Researcher: The target is a winged helix-turn-helix domain from Pedobacter, with this sequence: MKTGKNTISTRAWTFIRSRDSFTTEEFMQAMGMRQKEALDILQQLHDERLILLKWVEEKGKLCFIKASPVNDGIN

The starting design is an 83-residue minibinder: SEEEEEDAREILREILEFAELFVEALSKGLLSEKEAEEAIKKLKEALFKKFPKVREFLEKWWKIAEPALKEILKKYMELKAAQ

A model of the two together, with the target as the first chain:
């Protein structure tokens, strides 16, 4: 399933692969977009079982993390 | 005191910031019901650990915030079940 339309998806994955977790704000800043647009992309990645939204104790808030390859069967 | 007043403002900011993401995450299916319930519990634990000096203020606000967040969750779960 396609999500962020070519270049945006590539930039999004480059950002995501470089870290264990990220906040919505961090993703917004890295991609240069507003929260609504950022969450639409993140929703698509979540629907594809590539990321999860989970409480991260070190940051004290809900953050996105990469889904385990074993859990979603995609890559 | 000024320190307590600043803590109170930070508590409200953190609750509102959480609520904004929480509503959007539920509407977009980013949290299951179990995950949403756990997130509410985690927020409580984090706030009470972070702001011990204003515990009475936090308890009063949490009595308002928790039911509101749970009602939001209930409404979204009902909407999903109706679809």

Where does it sit?

Modeller: Against a surface formed by the target's helices, including Leu39, Gln43 and His46, and its strands, including Leu53, Trp55, Leu62 and Phe64. The binder presents two helices and the loop between them. All structures and binding effects here are computed, and none is measured.

Researcher: What does p.Lys28Asn + p.Lys42Arg do to the binder?

Modeller: It is predicted to be very damaging. In the parent sequence, meaning the best design so far, Lys28 on helix 1 touches target Leu39 and Gln43 and pairs with Asp40. Binder Lys42, on helix 2, lies against target Trp55 and pairs with Glu57. The variant has no reliable placement, and neither mutation can be blamed alone.

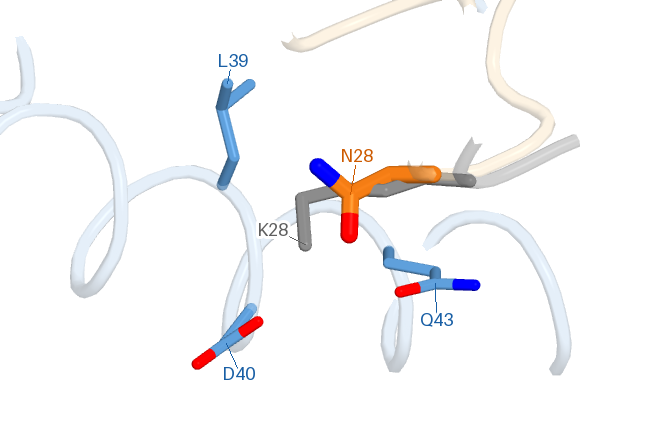
Here p.Lys28Asn is shown with the old side chain gray, the new one orange, and target Leu39, Asp40 and Gln43 blue. In every panel, a dashed line is a polar contact in that particular model; the text follows the consensus of the predictions, so the two can differ.

Researcher: And p.Leu31Pro, in the loop?

Modeller: It scores far below the parent sequence. Binder Leu31 rests against target Leu53, whereas with proline no convincing complex forms. Proline shortens the hydrophobic reach and constrains the backbone, and either could matter.

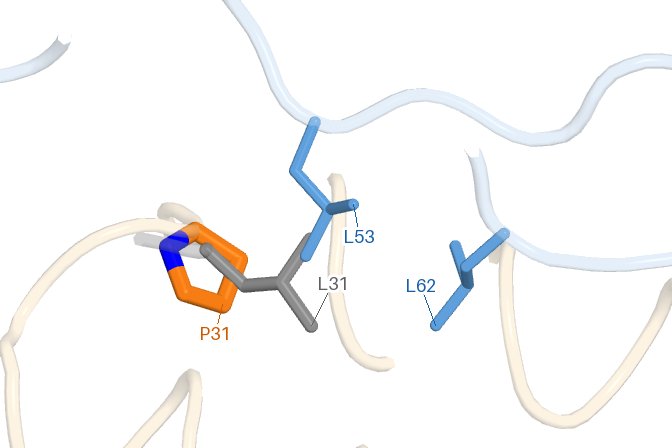
The p.Leu31Pro variant is laid onto the earlier pose beside target Leu53 and Leu62.

Researcher: What about p.Leu21Asn, on helix 1?

Modeller: That is computed to be unfavorable. Leucine meets target Leu62, but the short, polar asparagine finds no lasting partner, and the binder sits differently. It probably gives up a contact without supplying another.

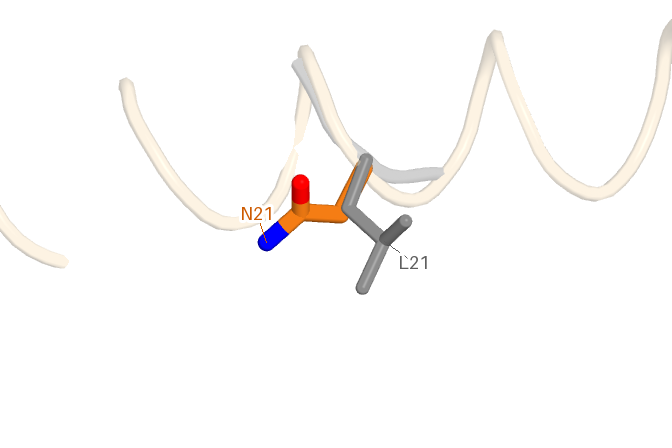
This view of p.Leu21Asn lays the old binder onto the new pose.

Researcher: How does p.Leu21Val + p.Leu43Met fare?

Modeller: It scores below the parent sequence. Binder position 21 still touches target Leu62, and position 43, on helix 2, still touches target Trp55, so the contacts do not explain the drop.

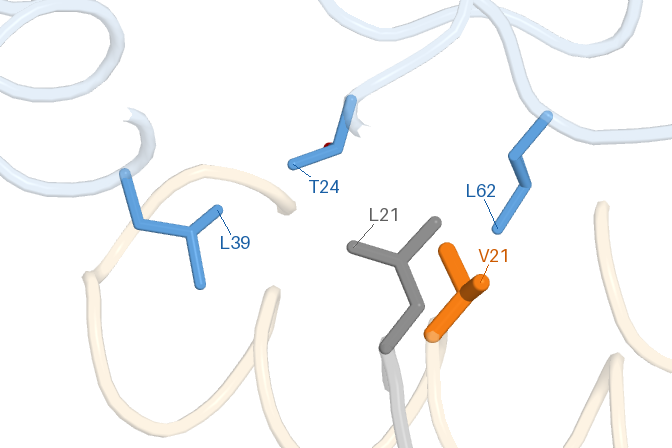
The p.Leu21Val mutation appears with target Thr24, Leu39 and Leu62.

Researcher: And p.Ala39Pro + p.Lys42Arg, both on helix 2?

Modeller: The pair is predicted to be tolerated, about level with the parent sequence, which stays. The binder shifts, losing position 39's contact with target Leu62 and position 42's with target Trp55 and Glu57. Why this costs so little is unclear, especially as proline tends to disrupt helices.

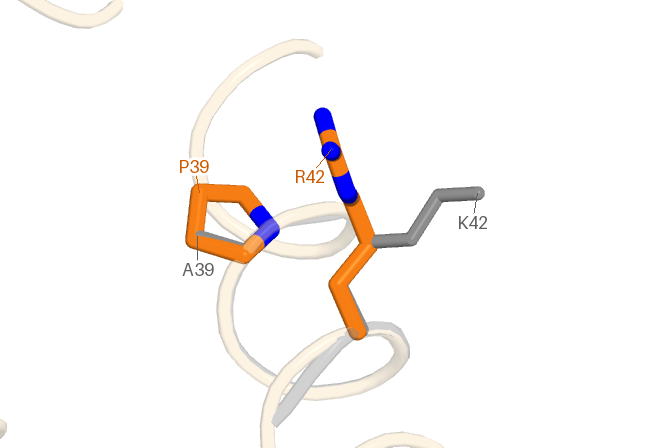
Both p.Ala39Pro and p.Lys42Arg are shown with the old binder laid onto the new pose.

Researcher: What happens with p.Glu17Lys + p.Glu24Val, on helix 1?

Modeller: It is computed to be strongly unfavorable. Binder Glu17 forms a salt bridge with target Lys61, and binder Glu24 leans on target Leu39. The variant cannot be placed with confidence. Repulsion between the lysines is plausible, though valine may contribute.

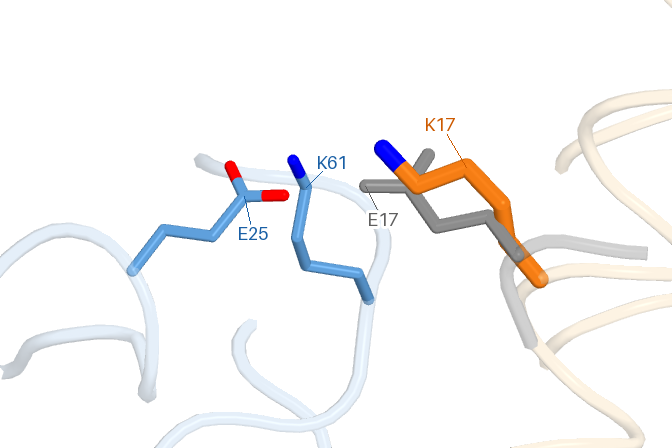
The p.Glu17Lys mutation is drawn with target Glu25 and Lys61.

Researcher: And p.Phe18Leu?

Modeller: This scores far below the parent sequence. From helix 1, Phe18 spans target Trp55 and Leu62, and with leucine no dependable pose emerges. Hydrophobic character alone seems insufficient, so the ring's size and flat shape probably matter.

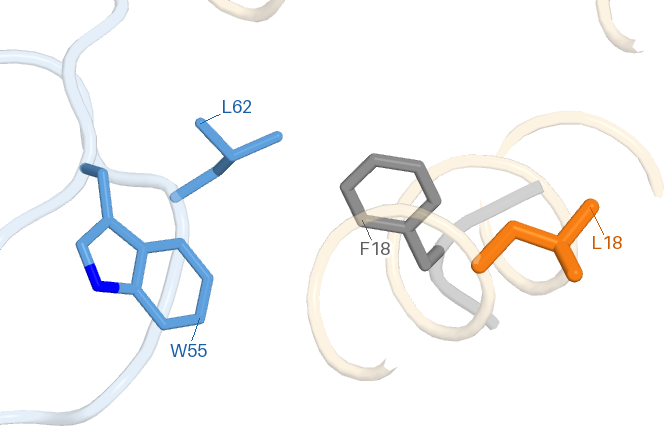
Target Trp55 and Leu62 accompany p.Phe18Leu.

Researcher: What of p.Leu31Phe + p.Leu43Ser?

Modeller: It is predicted to be highly damaging. The binder's leucines cover target Leu53 and Trp55 respectively, and without them the placement is uncertain. The ring may crowd the loop, or serine may leave the tryptophan poorly covered.

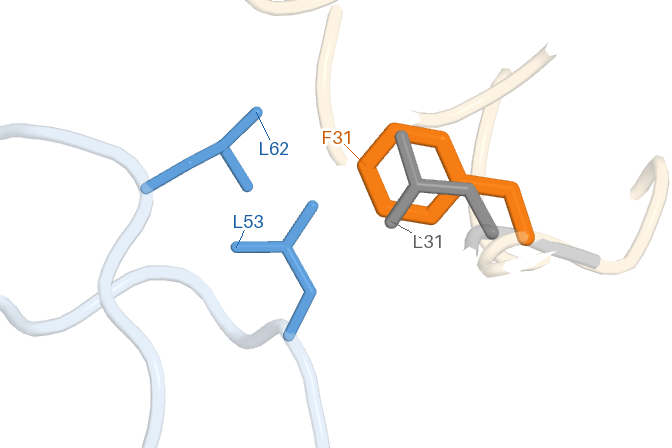
The p.Leu31Phe mutation is overlaid on the earlier pose near target Leu53 and Leu62.

Researcher: And p.Phe18Leu + p.Gly29Ser?

Modeller: That is computed to be very unfavorable, with no trustworthy pose. Gly29, in the binder's loop, only grazes target His46. Replacing the ring that meets target Trp55 and Leu62 with leucine is already very costly alone, so serine's share is unknown.

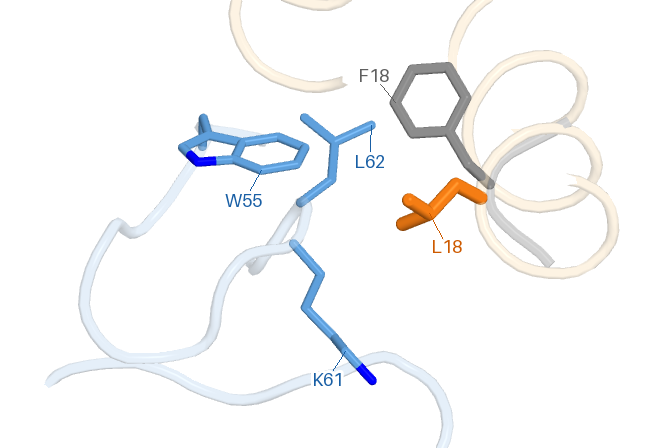
Here p.Phe18Leu is overlaid on the earlier pose with target Trp55, Lys61 and Leu62.

Researcher: What does p.Gly29Leu do alone?

Modeller: It scores far below the parent sequence, and the binder finds no clear position. Glycine's faint contact with target His46 hardly explains that. The loop may need a backbone shape that glycine adopts easily, or may lack room for leucine.

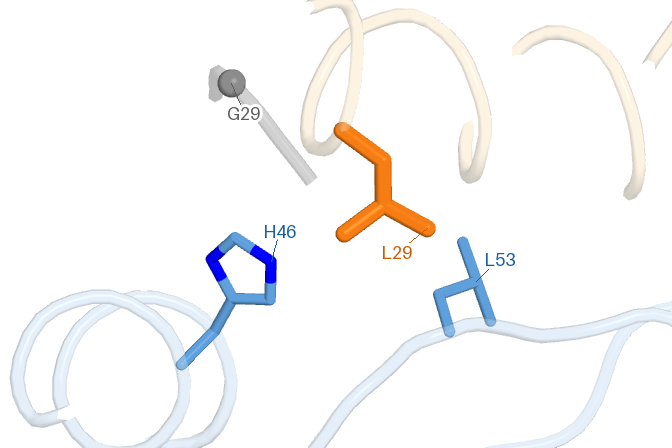
The p.Gly29Leu variant is laid onto the earlier pose by target His46 and Leu53.

Researcher: How about p.Leu31Val + p.Leu43Lys?

Modeller: The pair is predicted to be severely damaging. No reliable arrangement replaces the leucines' contacts with target Leu53 and Trp55. Valine is shorter and lysine brings charge to a hydrophobic contact, but their effects cannot be separated.

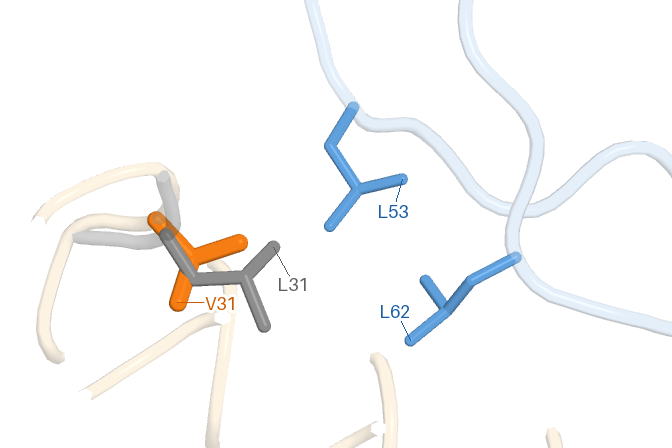
Target Leu53 and Leu62 are drawn with p.Leu31Val, overlaid on the earlier pose.

Researcher: And p.Ala46Ser, on helix 2?

Modeller: It is computed to be favorable and joins the parent sequence. Alanine only brushes target Trp55, while serine settles against it. The added hydroxyl may provide just enough reach, though no hydrogen bond is evident.

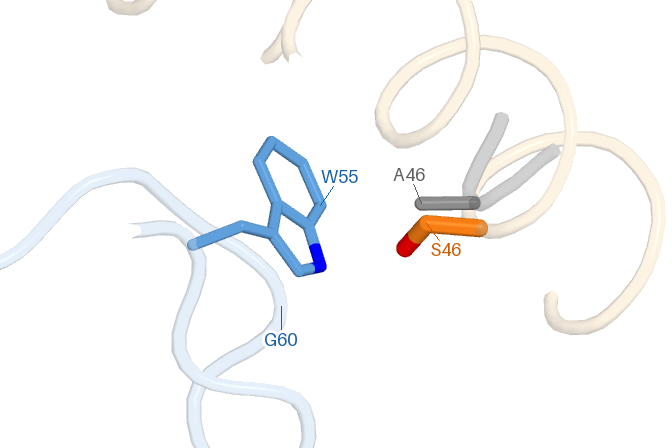
The p.Ala46Ser mutation appears beside target Trp55 and Gly60.

Researcher: What about p.Phe18Tyr + p.Gly29His?

Modeller: It scores below the new parent sequence. The binder takes another pose, where neither residue keeps a stable contact, so position 18's hold on target Trp55 and Leu62 is gone. Tyrosine's hydroxyl or the loss of the loop glycine could be responsible.

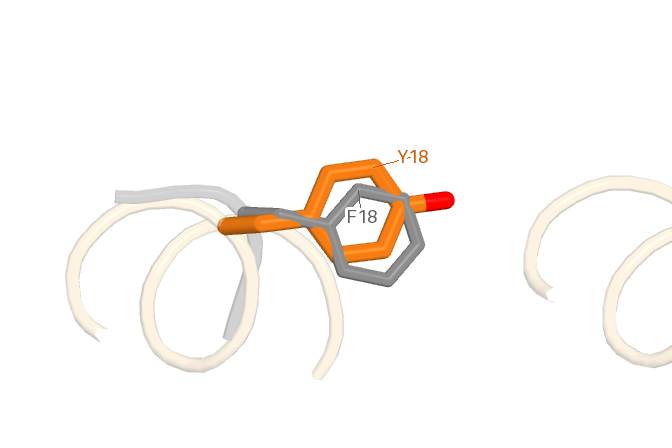
For p.Phe18Tyr, the old binder is superimposed on the new pose.

Researcher: And p.Lys28Tyr?

Modeller: This is predicted to be advantageous and is carried forward. Tyrosine gives up the salt bridge to target Asp40 but keeps the contacts with Leu39 and Gln43, including a backbone hydrogen bond to Gln43. Its broad ring may cover that helix better. Meanwhile, binder Glu24 trades target Leu39 for a hydrogen bond to Gln35, and binder Leu30 gains a backbone hydrogen bond to target His46.

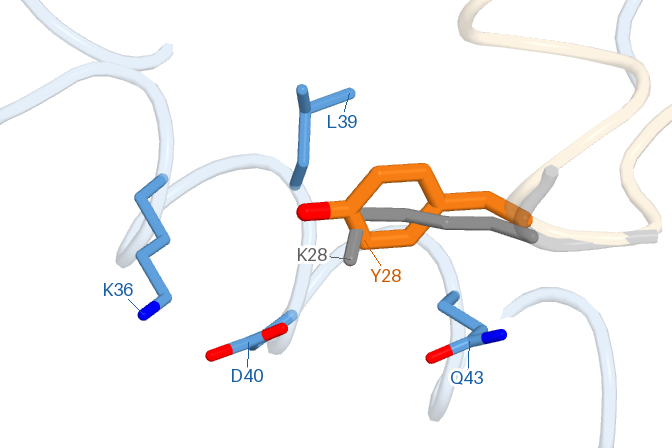
The p.Lys28Tyr mutation is shown among target Lys36, Leu39, Asp40 and Gln43.

Researcher: How does p.Leu21Ile + p.Leu30His fare?

Modeller: It is computed to be unfavorable. In the parent sequence, Leu21 meets target Leu62, and the loop's Leu30 nestles against target His46 and Phe64. Neither replacement holds a contact, and the binder lies differently. Histidine may be too polar here, although isoleucine's effect is not isolated.

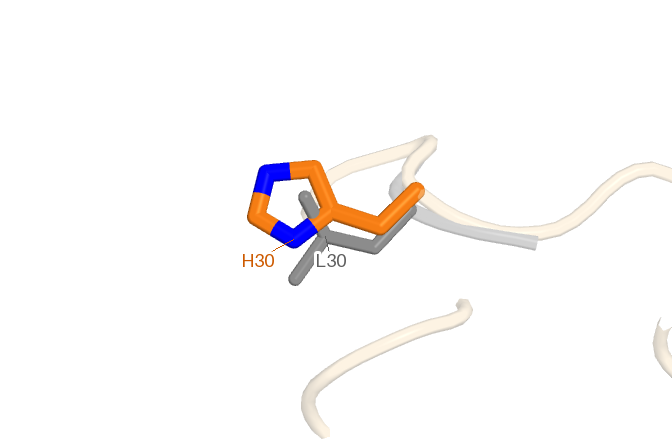
The view of p.Leu30His places the old binder on the new pose.

Researcher: And p.Leu21Lys + p.Leu30Phe?

Modeller: It scores above the parent sequence and replaces it. Binder Lys21 exchanges the contact with target Leu62 for a salt bridge to Glu25. Binder Phe30 retains target His46 and Phe64 and the backbone hydrogen bond, and also reaches Leu39, Leu42, Gln43 and Leu53. Binder Glu24 regains target Leu39. The ring seems to fill a largely hydrophobic pocket between helix and strands, but either mutation could supply the gain.

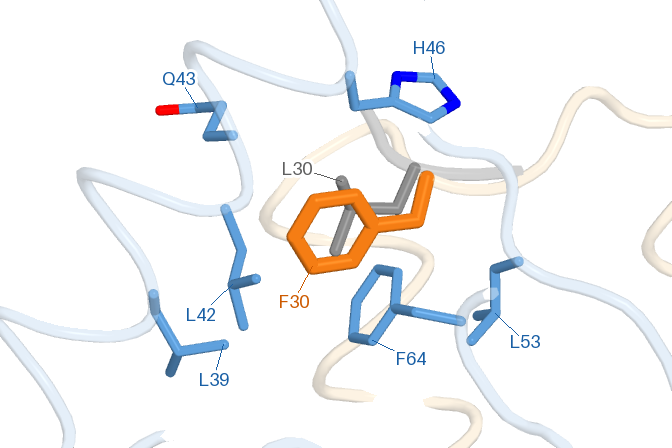
Target Leu39, Leu42, Gln43, His46, Leu53 and Phe64 are drawn with p.Leu30Phe.

Researcher: What does p.Tyr28Lys do in this setting?

Modeller: The reversion is predicted to be very damaging, so tyrosine stays. The binder adopts a different pose, and position 28 loses target Leu39 and Gln43. Lysine makes those contacts in the starting design, which suggests that its suitability depends on the surrounding residues.

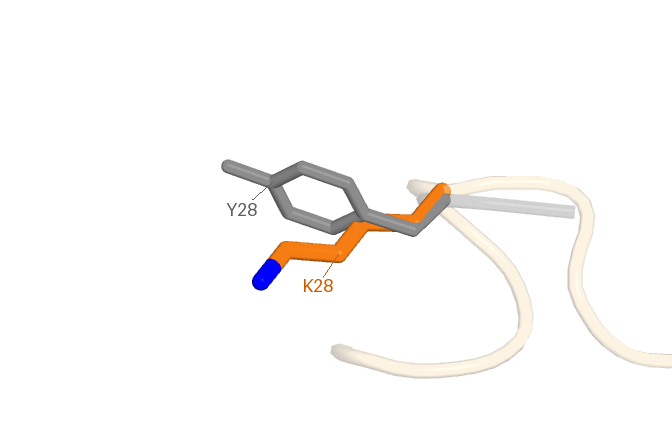
The p.Tyr28Lys mutation is shown with the old binder laid onto the new pose.

Researcher: Which design is best overall?

Modeller: The one carrying p.Leu21Lys + p.Lys28Tyr + p.Leu30Phe + p.Ala46Ser. It scores far above the start, and its interface is predicted with confidence. Its sequence is: SEEEEEDAREILREILEFAEKFVEALSYGFLSEKEAEEAIKKLKESLFKKFPKVREFLEKWWKIAEPALKEILKKYMELKAAQ

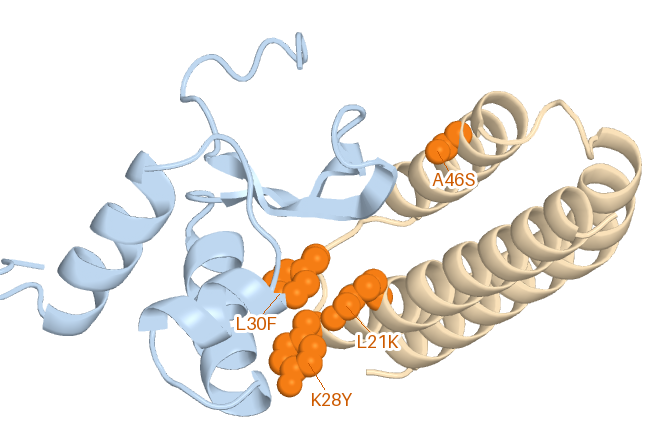
The final complex has the target in pale blue and the binder in pale orange, with side chains that differ from the start as orange spheres.

Researcher: What does this target want from a binder?

Modeller: The predictions favor a hydrophobic center with polar contacts around it. The binder's aromatic rings cover much of it: Phe18 on target Trp55 and Leu62, Tyr28 on target Leu39 and Gln43, and Phe30 between the target's helix and strands. Binder Leu31 covers target Leu53, while binder Leu43 and the small Ser46 meet target Trp55. Around these, binder Lys21, Glu24 and Lys42 pair with target Glu25, Gln35 and Glu57 respectively.

In the binder, the predictions argue against leucine at 18 or in place of Gly29, proline at 31, asparagine at 21, and a return to lysine at 28. Reversing the charge at 17, or putting polar residues at 30 or 43, also looks risky, though that evidence comes only from paired mutations.